# Changing a CheW minibinder, side chain by side chain

The target is the CheW protein from Spirochaetota.

Target sequence: MGHNNQYLTFRLEDEQYAVSVYSVREVLEYAPITRLPQTAAYLKGVINLRGVGIPVIDLRTKFGMPEVPVTKDTSIIVLDITGREGLLIIGALADSVQEVIELEARDIEPAPRFGNNLAVEYIQGIGKKDGKFIIILNMDKILSTDDVIDISHLDTQGTQIPISESTT

Starting binder: MEEEVEEVARLMGLSEEDEEFFKEILRSGELMDEVIDIVENAREDPRLGKIMFTVARKKYRKLLAQ

All structures and outcomes here are computed predictions rather than measurements, and real binding may differ.

Candidate 1. Problem: The binder's Lys58 hydrogen-bonds to CheW's Ser75 and rests against its Val97, while binder Lys62 grazes target Asp73. What does K58A/K62E do? Solution: It ranks far lower than the starting design, our incumbent, and has no reliable placement on CheW. Losing Lys58's contacts could be responsible, as could putting an acid near Asp73.

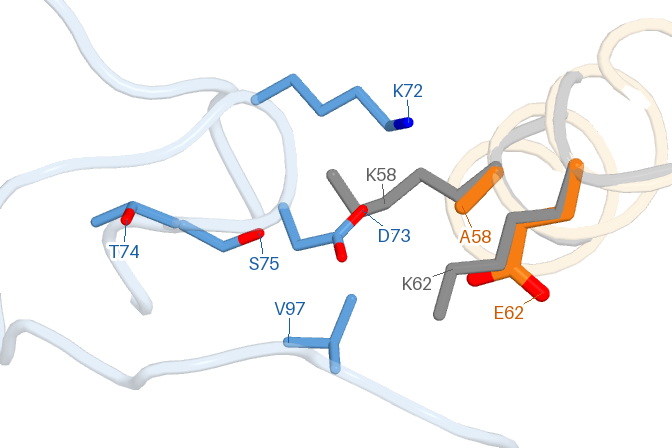
K58A/K62E laid onto the earlier pose, with old side chains in gray, new ones in orange, and target Asp73, Ser75 and Val97 in blue. Throughout, dashed lines are the polar contacts of just the one model drawn; the text goes by what most predictions agree on, which may be fewer bonds.

Candidate 2. Problem: With K58Y alone, can tyrosine take over lysine's contacts with target Ser75 and Val97? Solution: The change is predicted to destabilize the complex severely. No convincing arrangement emerges. Tyrosine can form hydrogen bonds, but its rigid ring may not fit where the flexible lysine does.

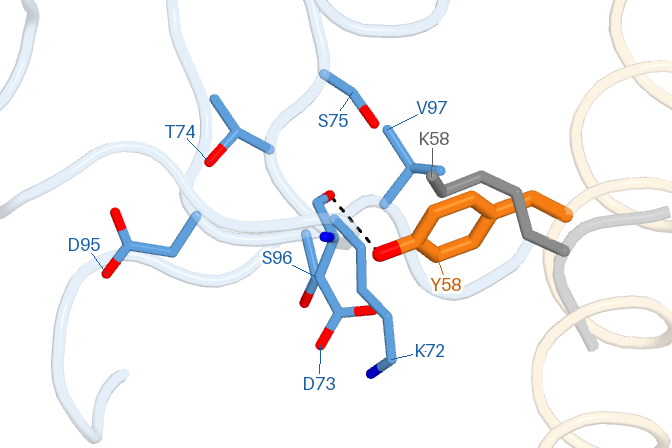
K58Y beside target Asp73, Ser75 and Val97.

Candidate 3. Problem: Binder Arg47 hydrogen-bonds to the backbone of target Val21 and Val24 and lies against Arg25. How does R47I fare? Solution: It underperforms badly in silico, leaving the binder's position uncertain. A likely reason is that isoleucine's side chain cannot donate those hydrogen bonds.

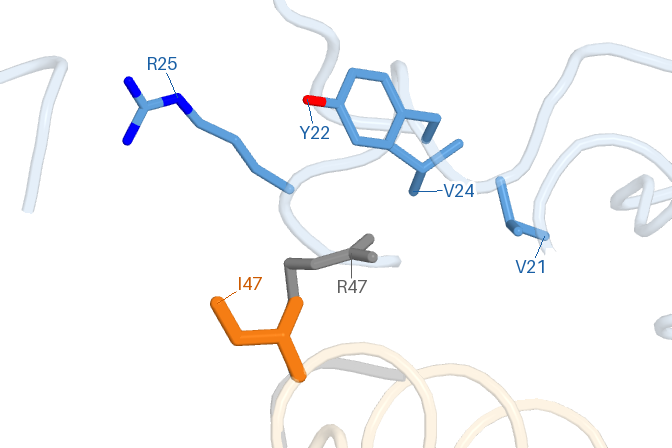
R47I with target Val21, Val24 and Arg25.

Candidate 4. Problem: Binder Leu48 touches target Val21, and Lys58 meets target Ser75 and Val97. What follows from L48V/K58L? Solution: The candidate ranks lower. Val48 only brushes target Gln6 and Val21, and Leu58 leans on target Glu29 with no bond to Ser75. Binder Asn41 gains a hydrogen bond to Gln6, but Arg47 slips off target Arg25. The losses probably outweigh the gain, though neither change is isolated.

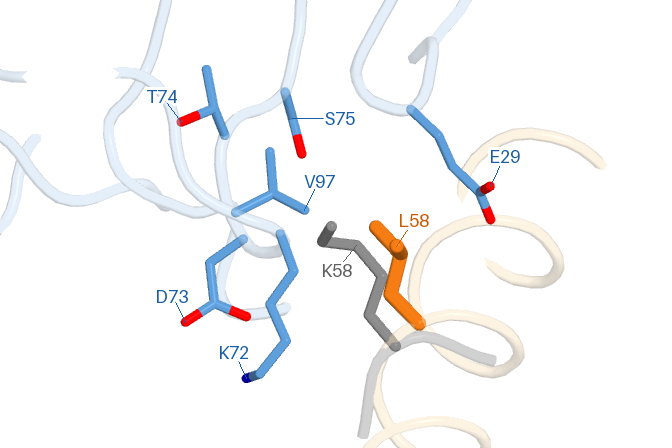
K58L among target Glu29, Ser75 and Val97.

Candidate 5. Problem: What if R47E reverses the charge of the arginine that bonds to CheW's backbone at Val21 and Val24? Solution: This ranks far below the incumbent, with no dependable binding geometry. Backbone carbonyls need hydrogen-bond donors, so glutamate, itself an acceptor, is presumably a poor partner.

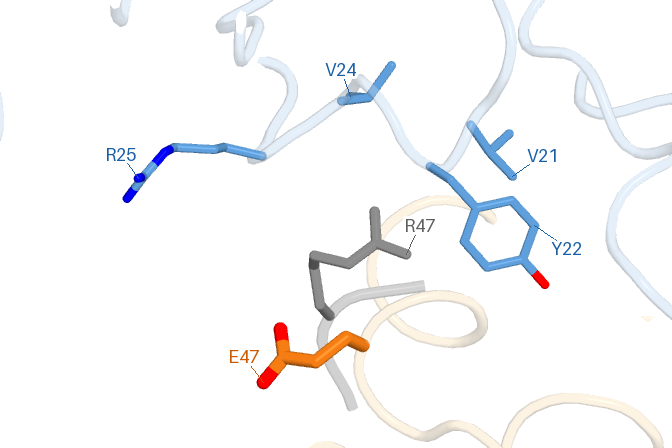
R47E near target Val21, Val24 and Arg25.

Candidate 6. Problem: Binder Arg61 forms a salt bridge with target Glu29. What is the effect of R61H? Solution: The ranking is essentially unchanged, and the incumbent stays. His61 makes no consistent contact with CheW, so this bridge looks dispensable, perhaps because binder Arg57 also pairs with Glu29.

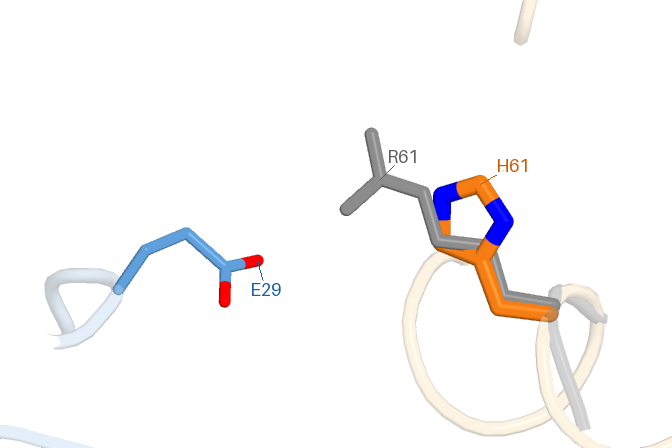
R61H and target Glu29.

Candidate 7. Problem: R47V puts a compact side chain where arginine reaches target Val21, Val24 and Arg25. How does the complex respond? Solution: It is predicted to be strongly destabilized, and the binder cannot be placed with confidence. Valine likely lacks both the reach and the donors this site calls for.

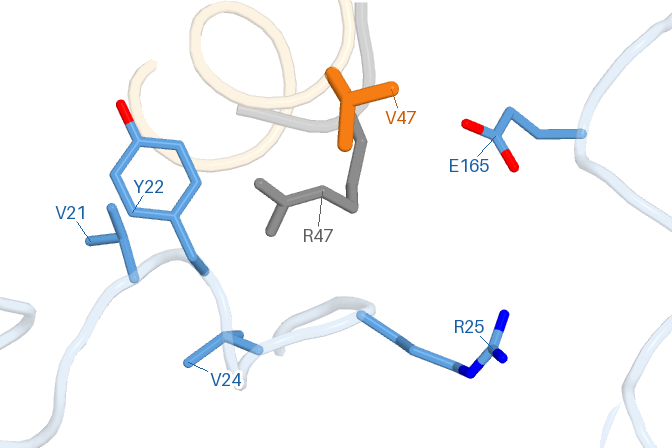
R47V with target Val21, Tyr22, Val24 and Arg25.

Candidate 8. Problem: Does K58H suit the spot where lysine meets target Ser75 and Val97? Solution: It underperforms in silico. His58 sits against target Asp73 and Val97 but makes no hydrogen bond to Ser75, suggesting that contact alone does not replace lysine's long, charged arm.

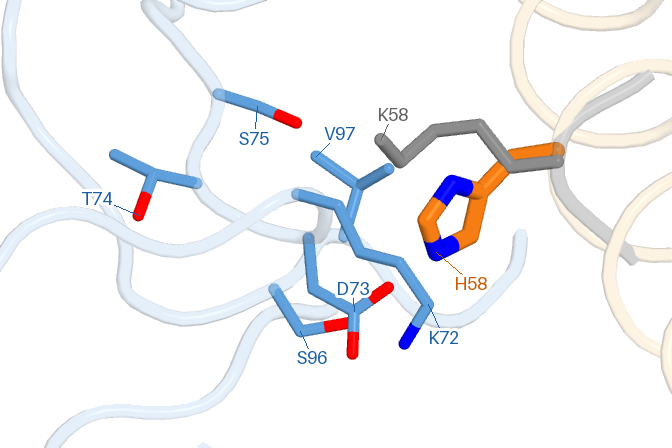
K58H alongside target Asp73, Ser75 and Val97.

Candidate 9. Problem: Binder Val55 rests on target Glu99. What happens when V55W enlarges it? Solution: The candidate ranks much lower and yields no trustworthy pose. Tryptophan may be too bulky to fit between the binder's helix and CheW's strand.

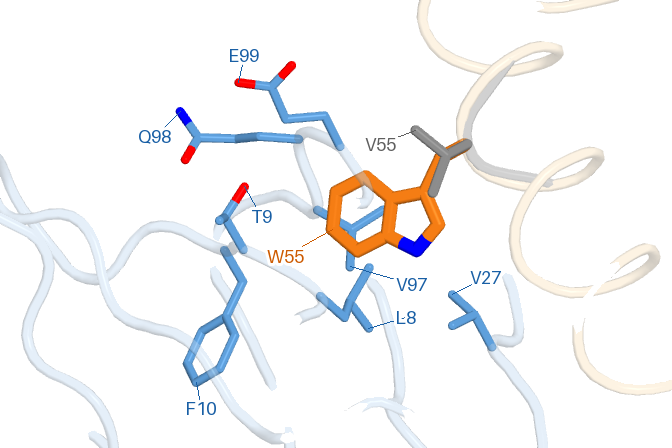
V55W laid onto the earlier pose, with target Leu8, Val97, Gln98 and Glu99.

Candidate 10. Problem: Binder Lys58 contacts target Ser75 and Val97, while Lys59 skims target Gln98 and Glu99. Where does K58Q/K59R land? Solution: It ranks lower than the incumbent. Gln58 keeps the Ser75 hydrogen bond but loses Val97, Arg59 remains peripheral, and binder Arg47 loses target Arg25. The Ser75 bond alone seems insufficient, although K59R may share the blame.

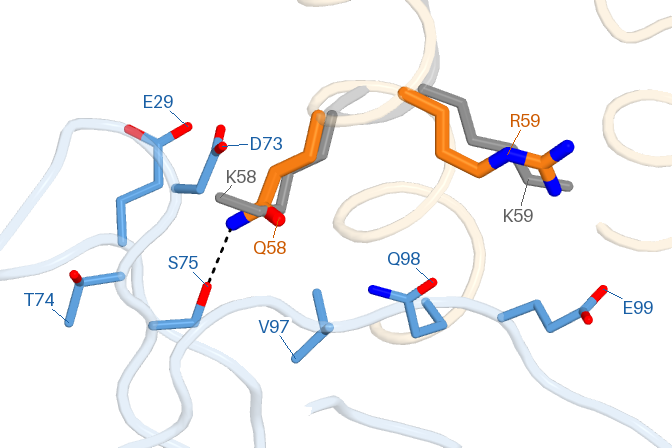
K58Q/K59R with target Ser75, Val97, Gln98 and Glu99.

Candidate 11. Problem: Binder Ile51 nestles against target Val24, and Lys62 just reaches target Asp73. What comes of I51Q/K62Y? Solution: The pair is predicted to destabilize the complex greatly, and no clear binding mode appears. A polar glutamine in a hydrophobic contact is a plausible cause, but the tyrosine cannot be excluded.

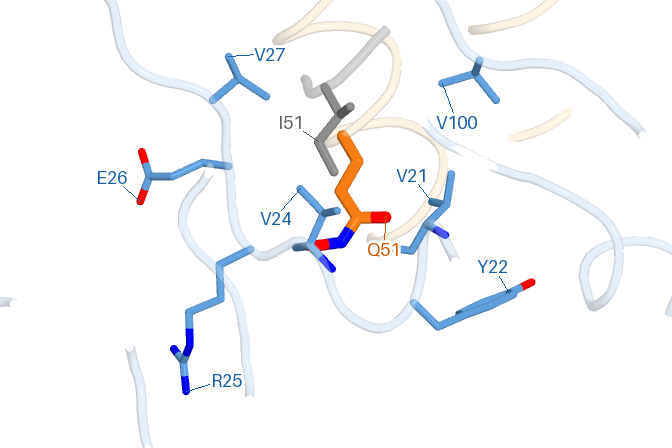
I51Q near target Val21, Val24 and Val27.

Candidate 12. Problem: I51L/K59Q alters the isoleucine on target Val24 and the lysine at the fringe of target Gln98 and Glu99. How does it compare? Solution: It underperforms by a wide margin in silico. With no reliable pose, there are no contacts to explain why. Position 51 may need isoleucine's particular shape, or the lost charge at 59 may matter.

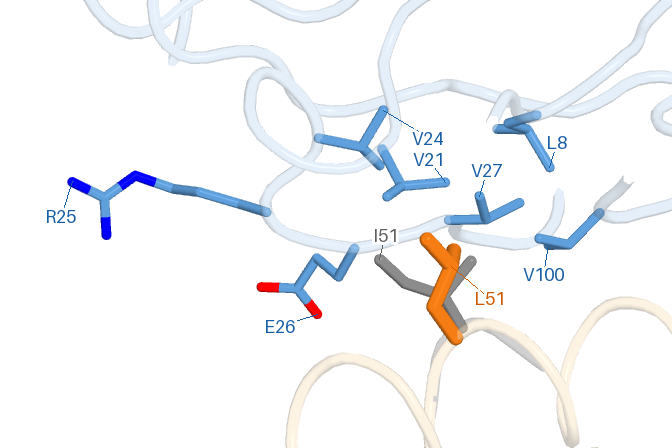
I51L among target Leu8, Val24, Val27 and Val100.

Candidate 13. Problem: V55I adds one carbon to the valine touching target Glu99. Does that matter? Solution: The change is predicted to stabilize the complex, and this candidate becomes the incumbent. Ile55 keeps Glu99 and also reaches target Val97, probably filling a little spare room without tryptophan's bulk.

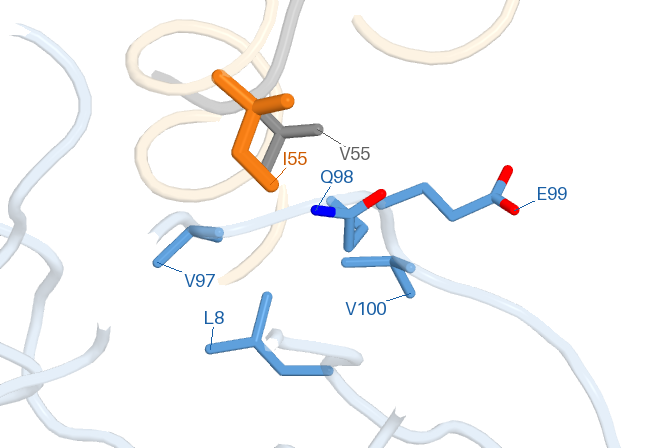
V55I beside target Val97, Gln98 and Glu99.

Candidate 14. Problem: In the new incumbent, Leu48 touches target Val21 and Val100, and Thr54 lies on target Val27. What does L48I/T54V do? Solution: It outperforms the incumbent in silico, and both changes are carried forward. Ile48 meets target Val21 and Tyr22, while Val54 stays on Val27. Binder Asn41 gains a hydrogen bond to target Gln6, Ile51 reaches target Val27, and Ile55 adds target Gln98. Reshaping position 48 and trading a hydroxyl for a methyl at 54 may together seat the helix more snugly.

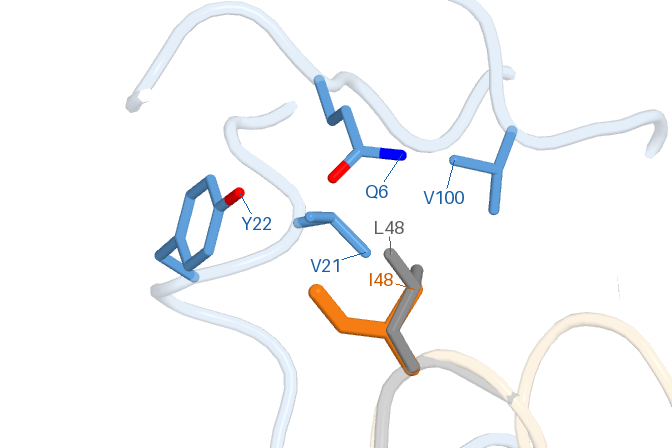
L48I with target Gln6, Val21, Tyr22 and Val100.

Candidate 15. Problem: Binder Ile48 now contacts target Val21 and Tyr22, and Ile55 spans target Val97 to Glu99. What if I48L/I55V restores the original residues, keeping Val54? Solution: The candidate ranks lower. Leu48 retains only Val21, and Val55 only Glu99. Binder Asn41 and Ile51 lose their new contacts, and Lys58 shifts its packing from target Asp73 to Val97. Val54 alone apparently cannot sustain the broader interface.

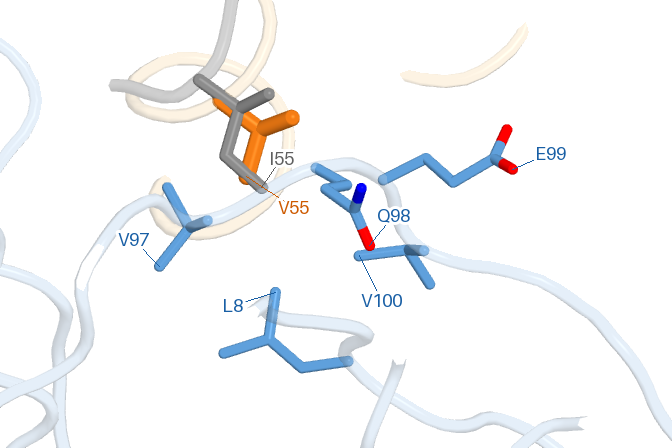
I55V near target Val97, Gln98 and Glu99.

Candidate 16. Problem: With binder Ile55 along target Val97 to Glu99 and Lys59 grazing target Gln98, how does I55L/K59Q fare? Solution: It ranks far lower. The binder adopts a different pose, with Leu55 against target Phe114, Glu121 and Tyr122, and Gln59 brushing Phe114. Leucine's branching may fit the original site poorly, but K59Q also appears in candidate 12 and could contribute to both results.

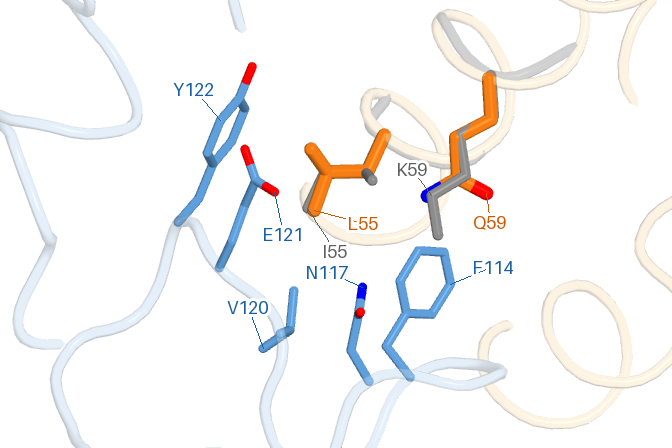
I55L/K59Q with the old binder laid onto the new pose, beside target Phe114, Glu121 and Tyr122.

Candidate 17. Problem: Binder Arg47 engages target Val21, Val24 and Arg25, and Arg57 pairs with target Glu29. What results from R47H/R57E? Solution: It underperforms in silico. His47 keeps the Val24 backbone bond and the Arg25 contact but loses Val21, and Glu57 finds no steady partner. Binder Ile51 loses target Val27, Ile55 loses target Gln98, and Lys58 loses its bond to the backbone of target Asp73. Histidine seems a partial substitute, while Glu29 may repel the new acid.

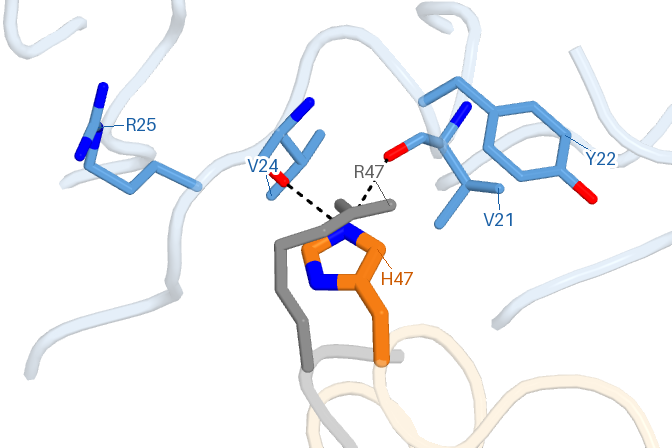
R47H with target Val21, Val24 and Arg25.

Candidate 18. Problem: The incumbent's Lys58 lies against target Asp73, hydrogen-bonding to its backbone and to Ser75. Can K58M fill the role with a similarly flexible side chain? Solution: It is predicted to destabilize the complex sharply. Met58 rests on target Glu29 and Val97 and makes neither bond, which suggests that lysine's charged tip matters.

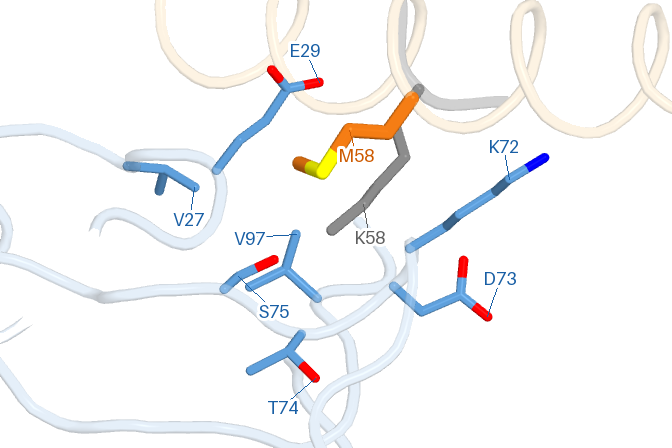
K58M among target Glu29, Asp73, Ser75 and Val97.

The best design is candidate 14, which carries L48I/T54V/V55I, ranks far higher than the start and has a confidently predicted interface.

Final binder: MEEEVEEVARLMGLSEEDEEFFKEILRSGELMDEVIDIVENAREDPRIGKIMFVIARKKYRKLLAQ

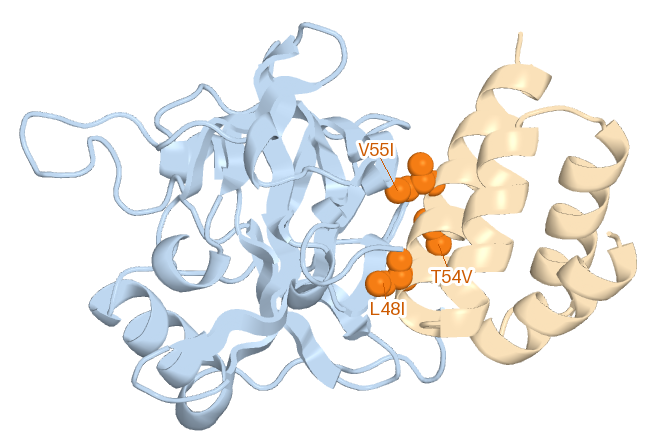
The final complex, with CheW in pale blue, the binder in pale orange and the side chains changed by L48I/T54V/V55I as orange spheres.

What CheW wants, according to these predictions, is a helix with a hydrophobic face laid against its strands. They favor beta-branched side chains, which fork close to the backbone: Ile48 on target Val21 and Tyr22, Ile51 on target Val24 and Val27, Val54 on target Val27, and Ile55 along target Val97 to Glu99. Among the retained changes, only V55I is shown to help on its own. Binder Met52, never varied, covers target Val100.

The predictions also favor long, positive hydrogen-bond donors flanking that face: Arg47 for CheW's backbone at Val21 and Val24, and Lys58 for its Asp73 backbone and Ser75. Every candidate replacing either ranks lower. Around them, binder Asn41 bonds to target Gln6, Lys62 pairs with target Asp73, and Arg57 and Arg61 pair with target Glu29, though Arg61 appears replaceable.

The computed results argue against tryptophan at binder position 55. Less certainly, since these changes come only in pairs, they also discourage glutamine or leucine at 51, leucine at 55, glutamine at 59, and glutamate at 57 or 62, where CheW presents acids of its own.